Engineer: The target is a histone deacetylase from Pentapetalae, with this sequence: MEFWGVEVKSGQPLKVNLGEGKVLHLSQACLGEIKNTKSSDSVCLYVNVDGKKLVLGTLNSEKLPQQLFDLVFDKDFQISHNWKNGSVFFYGYKADQPIDGPSYPSRI

The starting design is a nanobody: QVQLVESGGGLVQAGGSLRLSCAASGSILSKTPVGWYRQAPGKQRELVAAIFIGGRTVYADSVKGRFTLSRDNAKNTVYLQMNSLKPEDTAVYYCNVFYGGQYWGQGTQVTVSS

The predicted pose of the binder on its target:
């Protein structure tokens, strides 16, 4: 098991490579530094896997600056967001694929 | 730069308990996920526990139910409570954070005698 974290900069989608025999548990996303504490930015989070772009969730700089997930990926994917004012950080962990046969990933 | 200091390691009999601490400069440990790794001689480092922003925890199967990770935001410290220790838990234990990059402490030795 290995701790995993990435910064996804504004306008810069990031490809995540799992490596052979690994799954990735996506556990949390949070906004980076909020420079203007009086603004209330809504931030949409996206993932692209198997050619499908899906919404992971929505953060808000005032009301909801972080969100927990319980998602498991068994394929490479791309992460992006629409926040113009900063980075979004994504955290989780990598694990070995289960030995007891194939399993379907959670919802993505 | 972030500085991390682990403490609380030592020699303990099998079945015993230890509490490791990770302290950091500033208030960083409340603002970022924190992981505990261990490395036994001749083995790769492995993550044994992590605590996420807001307090959600995850554990490796080898330590689940025996290790408990917690955070004291007032002291800017993270604790790893290790119960029911086994000789297989013998390793150098490192705390780790993501804060603009990965940062590591110097490690603390845990030795479990049979």
């Amino acid at each position: 098991m290995e701790f995993w974290g990435v910064e996804v900069k504004s306008g810069q989608p990031l490809k995540v490579n799992l490596g052979e025999g690994k799954v990735l548990h996506l556990s949390q996303a949070c906004l980076g530094e909020i420079k203007n504490t009086k603004s209330s930015d809504s931030v949409c989070l996206y993932v692209n896997v198997d050619g499908k772009k899906l919404v992971l969730g929505t953060l808000n700089s005032e009301k909801l600056p972080q969100q927990l997930f319980d998602l498991v990926f068994d394929k490479d994917f791309q992460i992006s967001h629409n926040w113009k004012n900063g980075s979004v950080f994504f955290y989780g962990y990598k694990a070995d694929q289960p030995i007891d046969g194939p399993s379907y990933p959670s919802r993505i | 730069q972030v500085q991390l200091v682990e403490s609380g390691g030592g020699l303990v009999q099998a079945g015993g308990s230890l509490r490791l601490s990770c302290a950091a400069s500033g208030s960083i440990l409340s603002k970022t996920p924190v992981g505990w790794y261990r490395q036994a001689p001749g083995k790769q480092r492995e993550l044994v526990a992590a605590i996420f922003i807001g307090g959600r925890t995850v554990y490796a199967d080898s330590v689940k139910g025996r290790f408990t990770l917690s955070r004291d935001n007032a002291k800017n410290t993270v604790y790893l409570q290790m119960n029911s220790l086994k000789p297989e838990d013998t390793a150098v234990y490192y705390c780790n954070v993501f804060y603009g990059g990965q940062y590591w402490g110097q490690g603390t030795q845990v030795t479990v005698s049979s």

How does it sit on the target?

Analyst: Structures and outcomes here are all computed: a prediction, rather than an assay, settles each comparison. Numbering runs sequentially along each chain, without an antibody scheme.

The binder lies against the target's strands. Its P33 in CDR1, framework Y37 and L47, A50 and F52 in CDR2, and F98 in CDR3 all gather around target F3. Binder P33, F52 and F98 also meet target Y91. Further along CDR2, I53 rests on target Q28, R56 reaches target L68 and F69, and V58 touches target Y93.

Engineer: Call the best design so far the template. What happens with I to Q at position 53 of the binder?

Analyst: Predicted affinity decreases. Binder I53 lies against target Q28 and makes a backbone hydrogen bond to it. The variant has no reliable pose, so what glutamine does instead is unclear. The template stays.

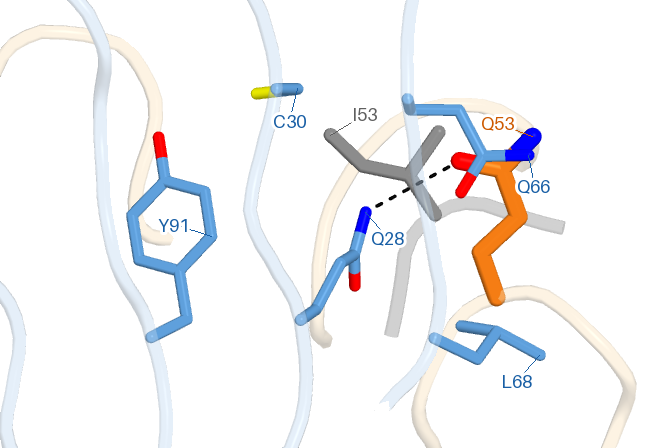
I to Q at position 53, with the old side chain gray, the new one orange, and target Q28, C30, Q66, L68 and Y91 blue. These views use one predicted model apiece and draw its polar contacts as dashes; the text counts only contacts that most of the models share.

Engineer: And P to A at position 33?

Analyst: That comes out far behind in the prediction. The proline sits against target F3 and Y91, whereas the alanine variant cannot be placed with confidence. Proline's ring may supply both nonpolar contact and a restraint on the shape of CDR1.

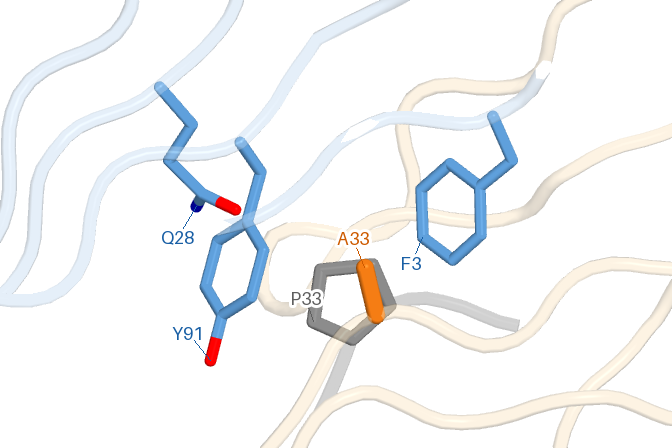
P to A at position 33, beside target F3, Q28 and Y91.

Engineer: What about F to P at position 98?

Analyst: Predicted affinity increases, and this becomes the template. Binder F98 covers target F3, W4, G5 and Y91, while proline keeps only F3 and Y91. Binder Y99 gains contact with target F89, though binder Y37 loses its hydrogen bond to the target F3 backbone. A reseating of CDR3 may outweigh the losses.

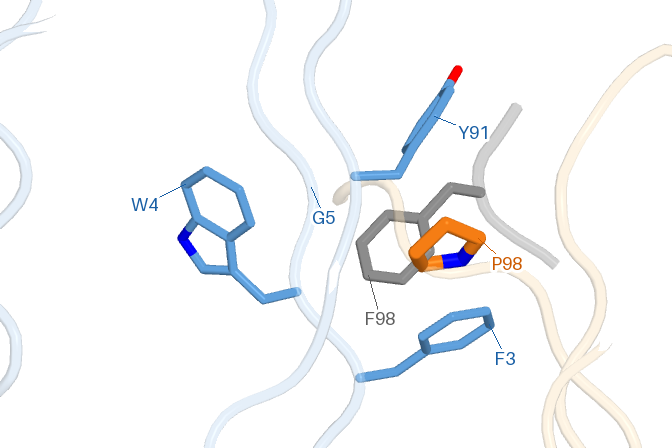
F to P at position 98, with the old binder laid onto the new pose, near target F3, W4, G5 and Y91.

Engineer: On this template, what does I to Q at position 53 do?

Analyst: The variant falls behind in the prediction. Isoleucine here touches target Q28, C30 and Q66. Glutamine keeps the backbone hydrogen bond but loses target C30, and binder R56 slips off target L68. A branched, nonpolar side chain seems to fit this patch better.

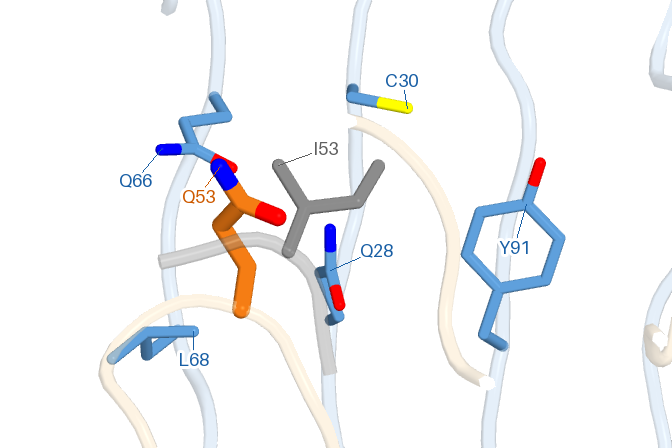
I to Q at position 53, among target Q28, C30, Q66 and L68.

Engineer: Take these together: R to I at position 56, P to H at position 98, Y to S at position 99 and Q to E at position 102.

Analyst: Predicted affinity decreases sharply. In the template, R56 hydrogen-bonds to the backbone of target S27 and F69, and P98 meets target F3 and Y91. Binder Y99 lies along target V6, E7 and F89, bonding to E7, while binder Q102 has no lasting contact. No dependable pose emerges, and the blame cannot be divided.

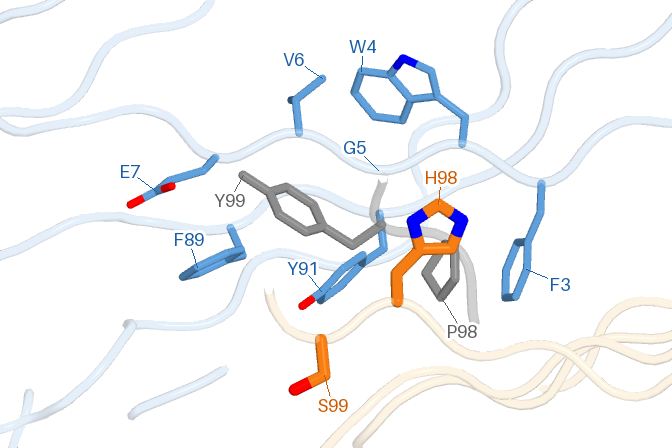
P to H at position 98 and Y to S at position 99, laid onto the earlier design's pose, near target F3, E7, F89 and Y91.

Engineer: How does R to L at position 56 fare alone?

Analyst: It trails the template in the prediction. Arginine touches target L68 and bonds to the backbone of target S27 and F69. Leucine holds no steady contact, and binder I53 loses target C30. The site probably needs a long side chain that can donate hydrogen bonds.

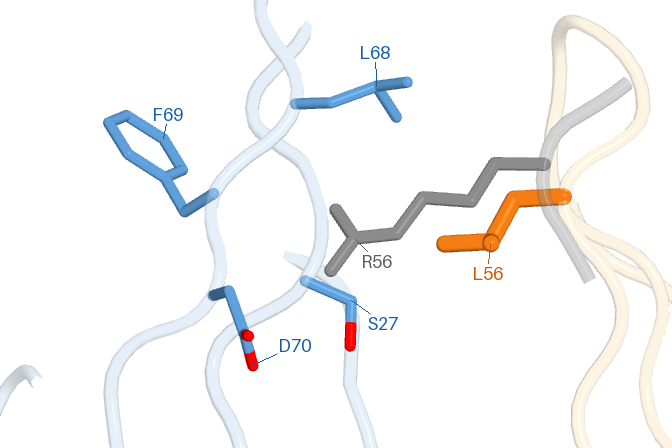
R to L at position 56, beside target S27, L68, F69 and D70.

Engineer: What of G to Y at position 35, Y to R at position 59, N to R at position 96 and P to L at position 98?

Analyst: There is a large decrease in predicted affinity. Binder G35 and N96 only graze target F3, binder Y59 grazes target M1, and binder P98 rests on target F3 and Y91. The variant's placement is uncertain. Added bulk might crowd target F3, but no mutation is isolated.

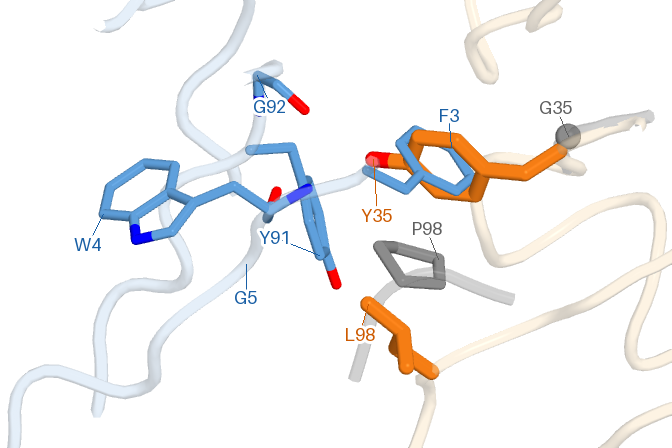
P to L at position 98 and G to Y at position 35, laid onto the earlier design's pose, near target F3, W4, G5 and Y91.

Engineer: And P to G at position 33, F to W at position 52, Y to H at position 59 and Y to F at position 99?

Analyst: The prediction puts it far behind, with no trustworthy pose. The mutations alter binder P33 and F52, both partners of target F3 and Y91, along with the marginal binder Y59. They also remove the hydroxyl from binder Y99, which bonds to target E7. The alanine variant suggests that losing P33 could suffice, but the others may contribute.

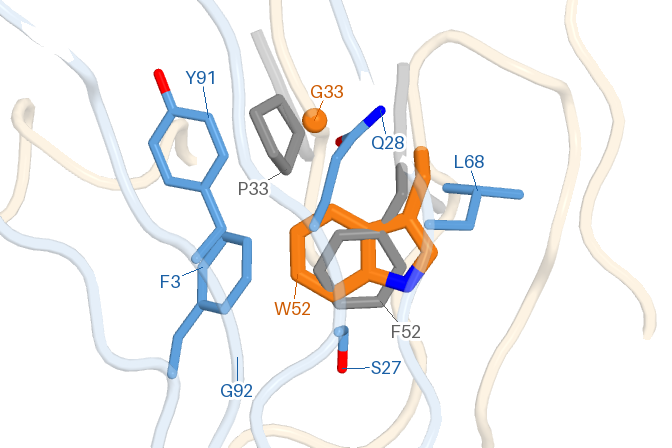
F to W at position 52 and P to G at position 33, near target F3, S27, Q28 and Y91.

Engineer: What about V to L at position 34, A to L at position 50, N to L at position 96 and P to F at position 98?

Analyst: This comes out ahead in the prediction, and all four mutations enter the template. Binder L50 spans target F3 and Y93, where alanine reaches only F3. The restored F98 adds target G5 and F89 to proline's contacts. Position 96 still just brushes target F3, and position 34 loses its faint touch there.

Elsewhere, binder Y37 regains its hydrogen bond and V58 reaches target M1, while binder F52 leaves target F3 and binder Y99 leaves target F89. Fuller nonpolar packing is a plausible cause, though no single mutation can be credited.

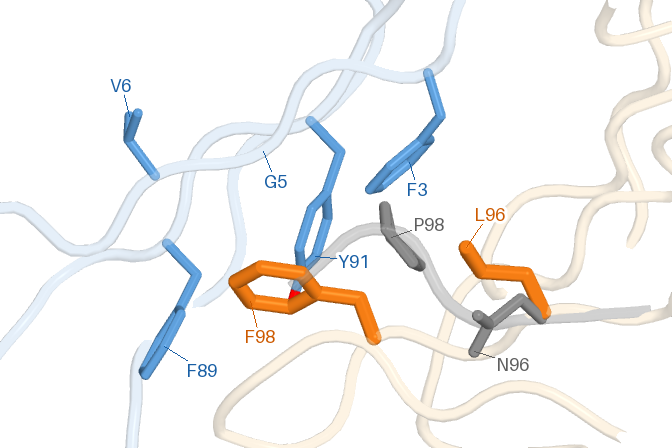
P to F at position 98 and N to L at position 96, with the old binder laid onto the new pose, near target F3, G5, F89 and Y91.

Engineer: Then L to T at position 50, I to L at position 53, L to S at position 96 and F to R at position 98?

Analyst: Predicted affinity decreases steeply. Binder L50, L96 and F98 lie on or near target F3, and binder I53 covers target Q28 and C30. The variant settles into no clear pose. Several polar side chains around an aromatic ring may be costly, but their effects cannot be separated from the change of shape at 53.

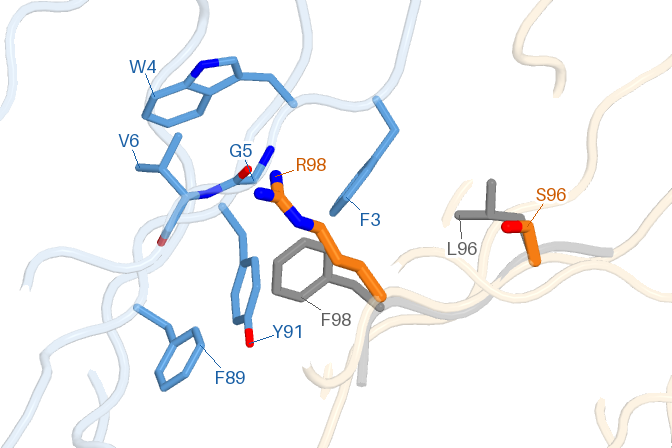
F to R at position 98 and L to S at position 96, laid onto the earlier design's pose, near target F3, G5, F89 and Y91.

Engineer: How does the current template take I to Q at position 53?

Analyst: It lands far behind in the prediction. Glutamine hydrogen-bonds to target Q28 and Q66 and leans on Q66, but gives up isoleucine's packing on target Q28 and C30. Binder Y37 and L47 lose their bonds to the target backbone, and binder R56 loses target L68. The new hydrogen bonds apparently do not repay those losses.

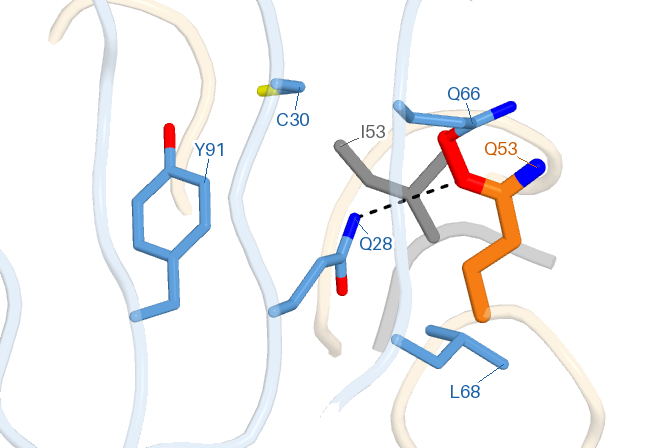
I to Q at position 53, with target Q28, C30, Q66 and L68.

Engineer: And T to Y at position 32?

Analyst: Predicted affinity decreases. This CDR1 threonine has no consistent target contact, and tyrosine merely skims target Y91. The contacts do not explain the decrease.

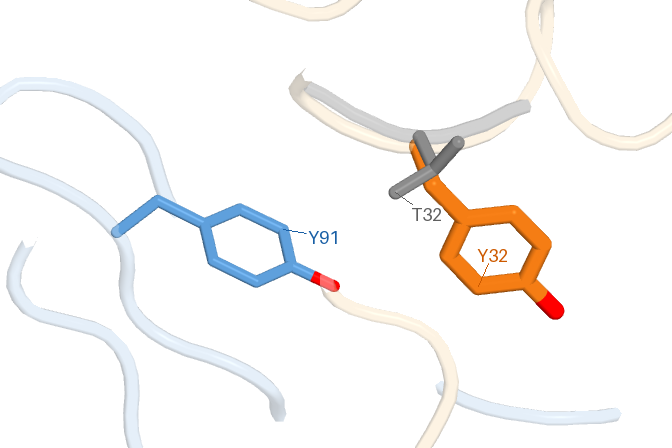
T to Y at position 32, beside target Y91.

Engineer: What does F to Q at position 52 do?

Analyst: It decreases predicted affinity greatly. The phenylalanine lies across target S27, Q28, Y91 and G92, and with glutamine the binder has no convincing placement. A broad, flat ring likely covers these strands in a way that a flexible amide cannot.

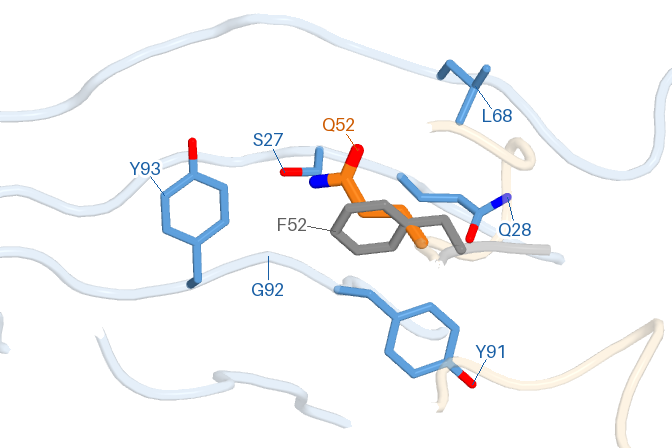
F to Q at position 52, laid onto the earlier design's pose, near target S27, Q28, Y91 and G92.

Engineer: What about I to T at position 53?

Analyst: That variant comes out far behind in the prediction. Threonine hydrogen-bonds to target Q28 and Q66 but lacks isoleucine's packing on target Q28 and C30. Binder L47 loses its bond to target M1, and binder R56 and F98 lose target L68 and F89, respectively. Since threonine is also branched, isoleucine's size and nonpolar surface probably matter more than branching alone.

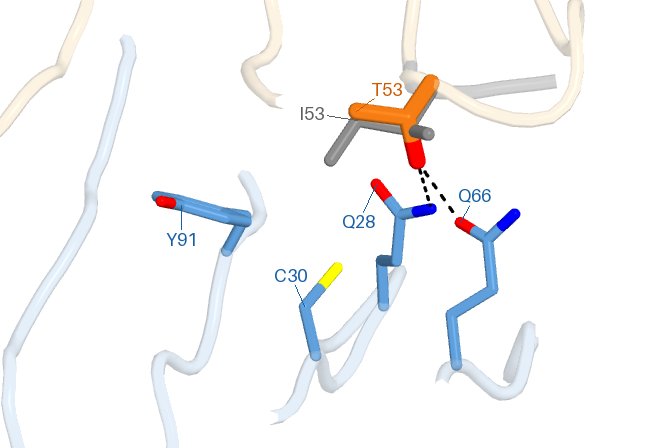
I to T at position 53, among target Q28, C30, Q66 and Y91.

Engineer: And R to N at position 56?

Analyst: The template stays ahead in the prediction. Arginine lies along target L68 and bonds to the target F69 backbone. Asparagine hardly reaches L68 and makes no such bond, and binder L47 loses its bond to target M1. Polarity without length appears insufficient.

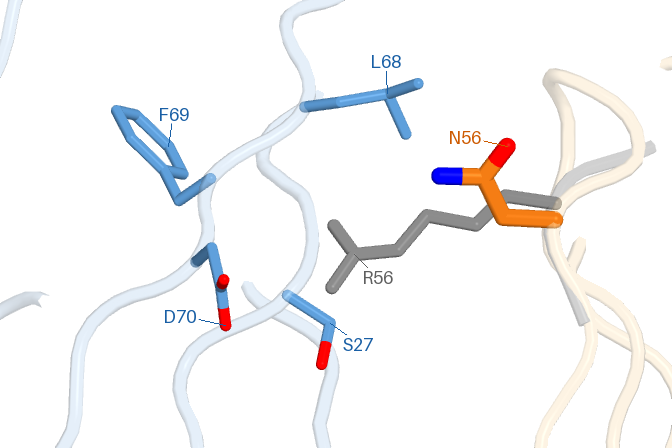
R to N at position 56, beside target S27, L68, F69 and D70.

Engineer: Consider T to M at position 32, L to A at position 50, R to I at position 56 and L to N at position 96.

Analyst: Predicted affinity decreases by a wide margin. Binder A50 keeps target F3 but loses target Y93, binder I56 only grazes target L68 without the backbone bond, and position 96 stays marginal. Binder I53 and F98 lose target C30 and F89, respectively.

There are gains too: binder M32 meets target Y91, binder P33 meets target Q28, and binder F52 meets target F3 and Y93. Losing arginine likely contributes, given the single mutations at 56, but its share is unknown.

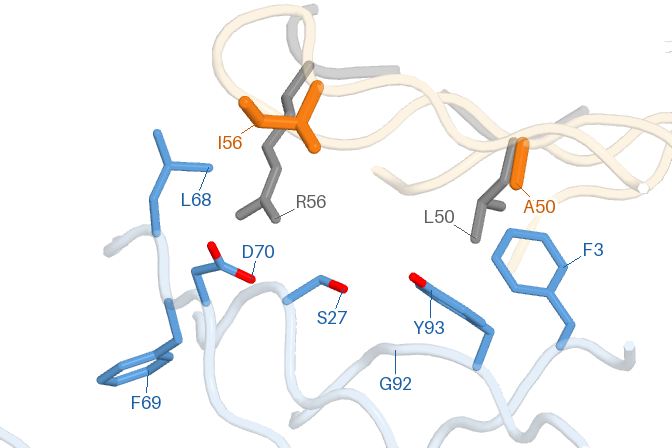
R to I at position 56 and L to A at position 50, near target F3, L68, F69 and Y93.

Engineer: What happens with F to E at position 98?

Analyst: Predicted affinity increases, making this the template. Glutamate keeps phenylalanine's contacts with target F3 and G5, and exchanges packing on target F89 and Y91 for a backbone hydrogen bond to Y91. Binder L47 loses its bond to target M1. Glutamate's methylene groups may provide enough packing, and nothing in the contacts points to a role for its charge.

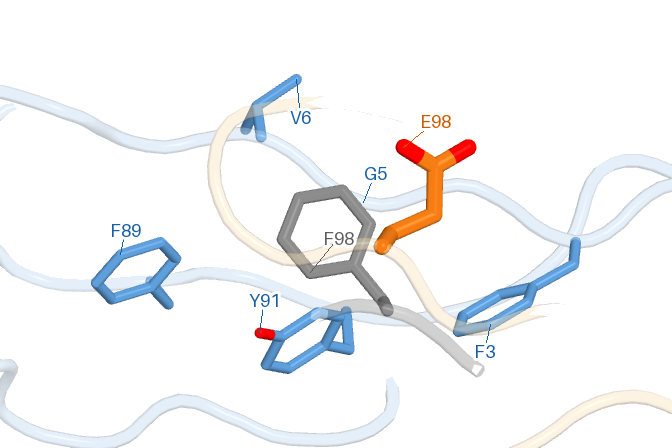
F to E at position 98, among target F3, G5, V6, F89 and Y91.

Engineer: Which design is best overall?

Analyst: It is that one: QVQLVESGGGLVQAGGSLRLSCAASGSILSKTPLGWYRQAPGKQRELVALIFIGGRTVYADSVKGRFTLSRDNAKNTVYLQMNSLKPEDTAVYYCLVEYGGQYWGQGTQVTVSS

Relative to the start, it carries V to L at position 34, A to L at position 50, N to L at position 96 and F to E at position 98. It comes out far ahead of the starting design in the prediction, with a confidently modelled interface.

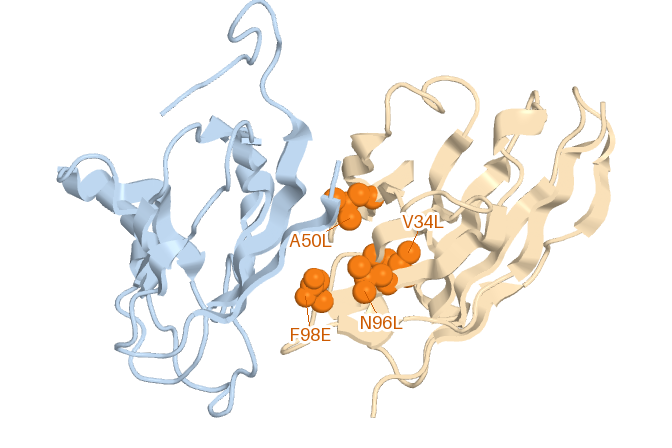
The final complex, with the target pale blue, the binder pale orange, and side chains that differ from the start as orange spheres.

Engineer: So what does this target want from a binder?

Analyst: The predictions favor a largely nonpolar enclosure for target F3, built from binder P33, Y37, L47, L50 and L96, although the introduced leucines are supported only as a group. They favor proline at 33 against target F3 and Y91, phenylalanine at 52 across the strands, isoleucine at 53 over target Q28 and C30, and a long hydrogen-bond donor, arginine, at 56 to reach the target F69 backbone. Position 98 touches target F3 in every template but need not be aromatic: proline and glutamate each beat phenylalanine in the setting where they are tried.

They disfavor alanine at 33, tyrosine at 32, shorter side chains at 56, and polar replacements at 52 or 53. At 53, that holds even when the replacement makes new hydrogen bonds.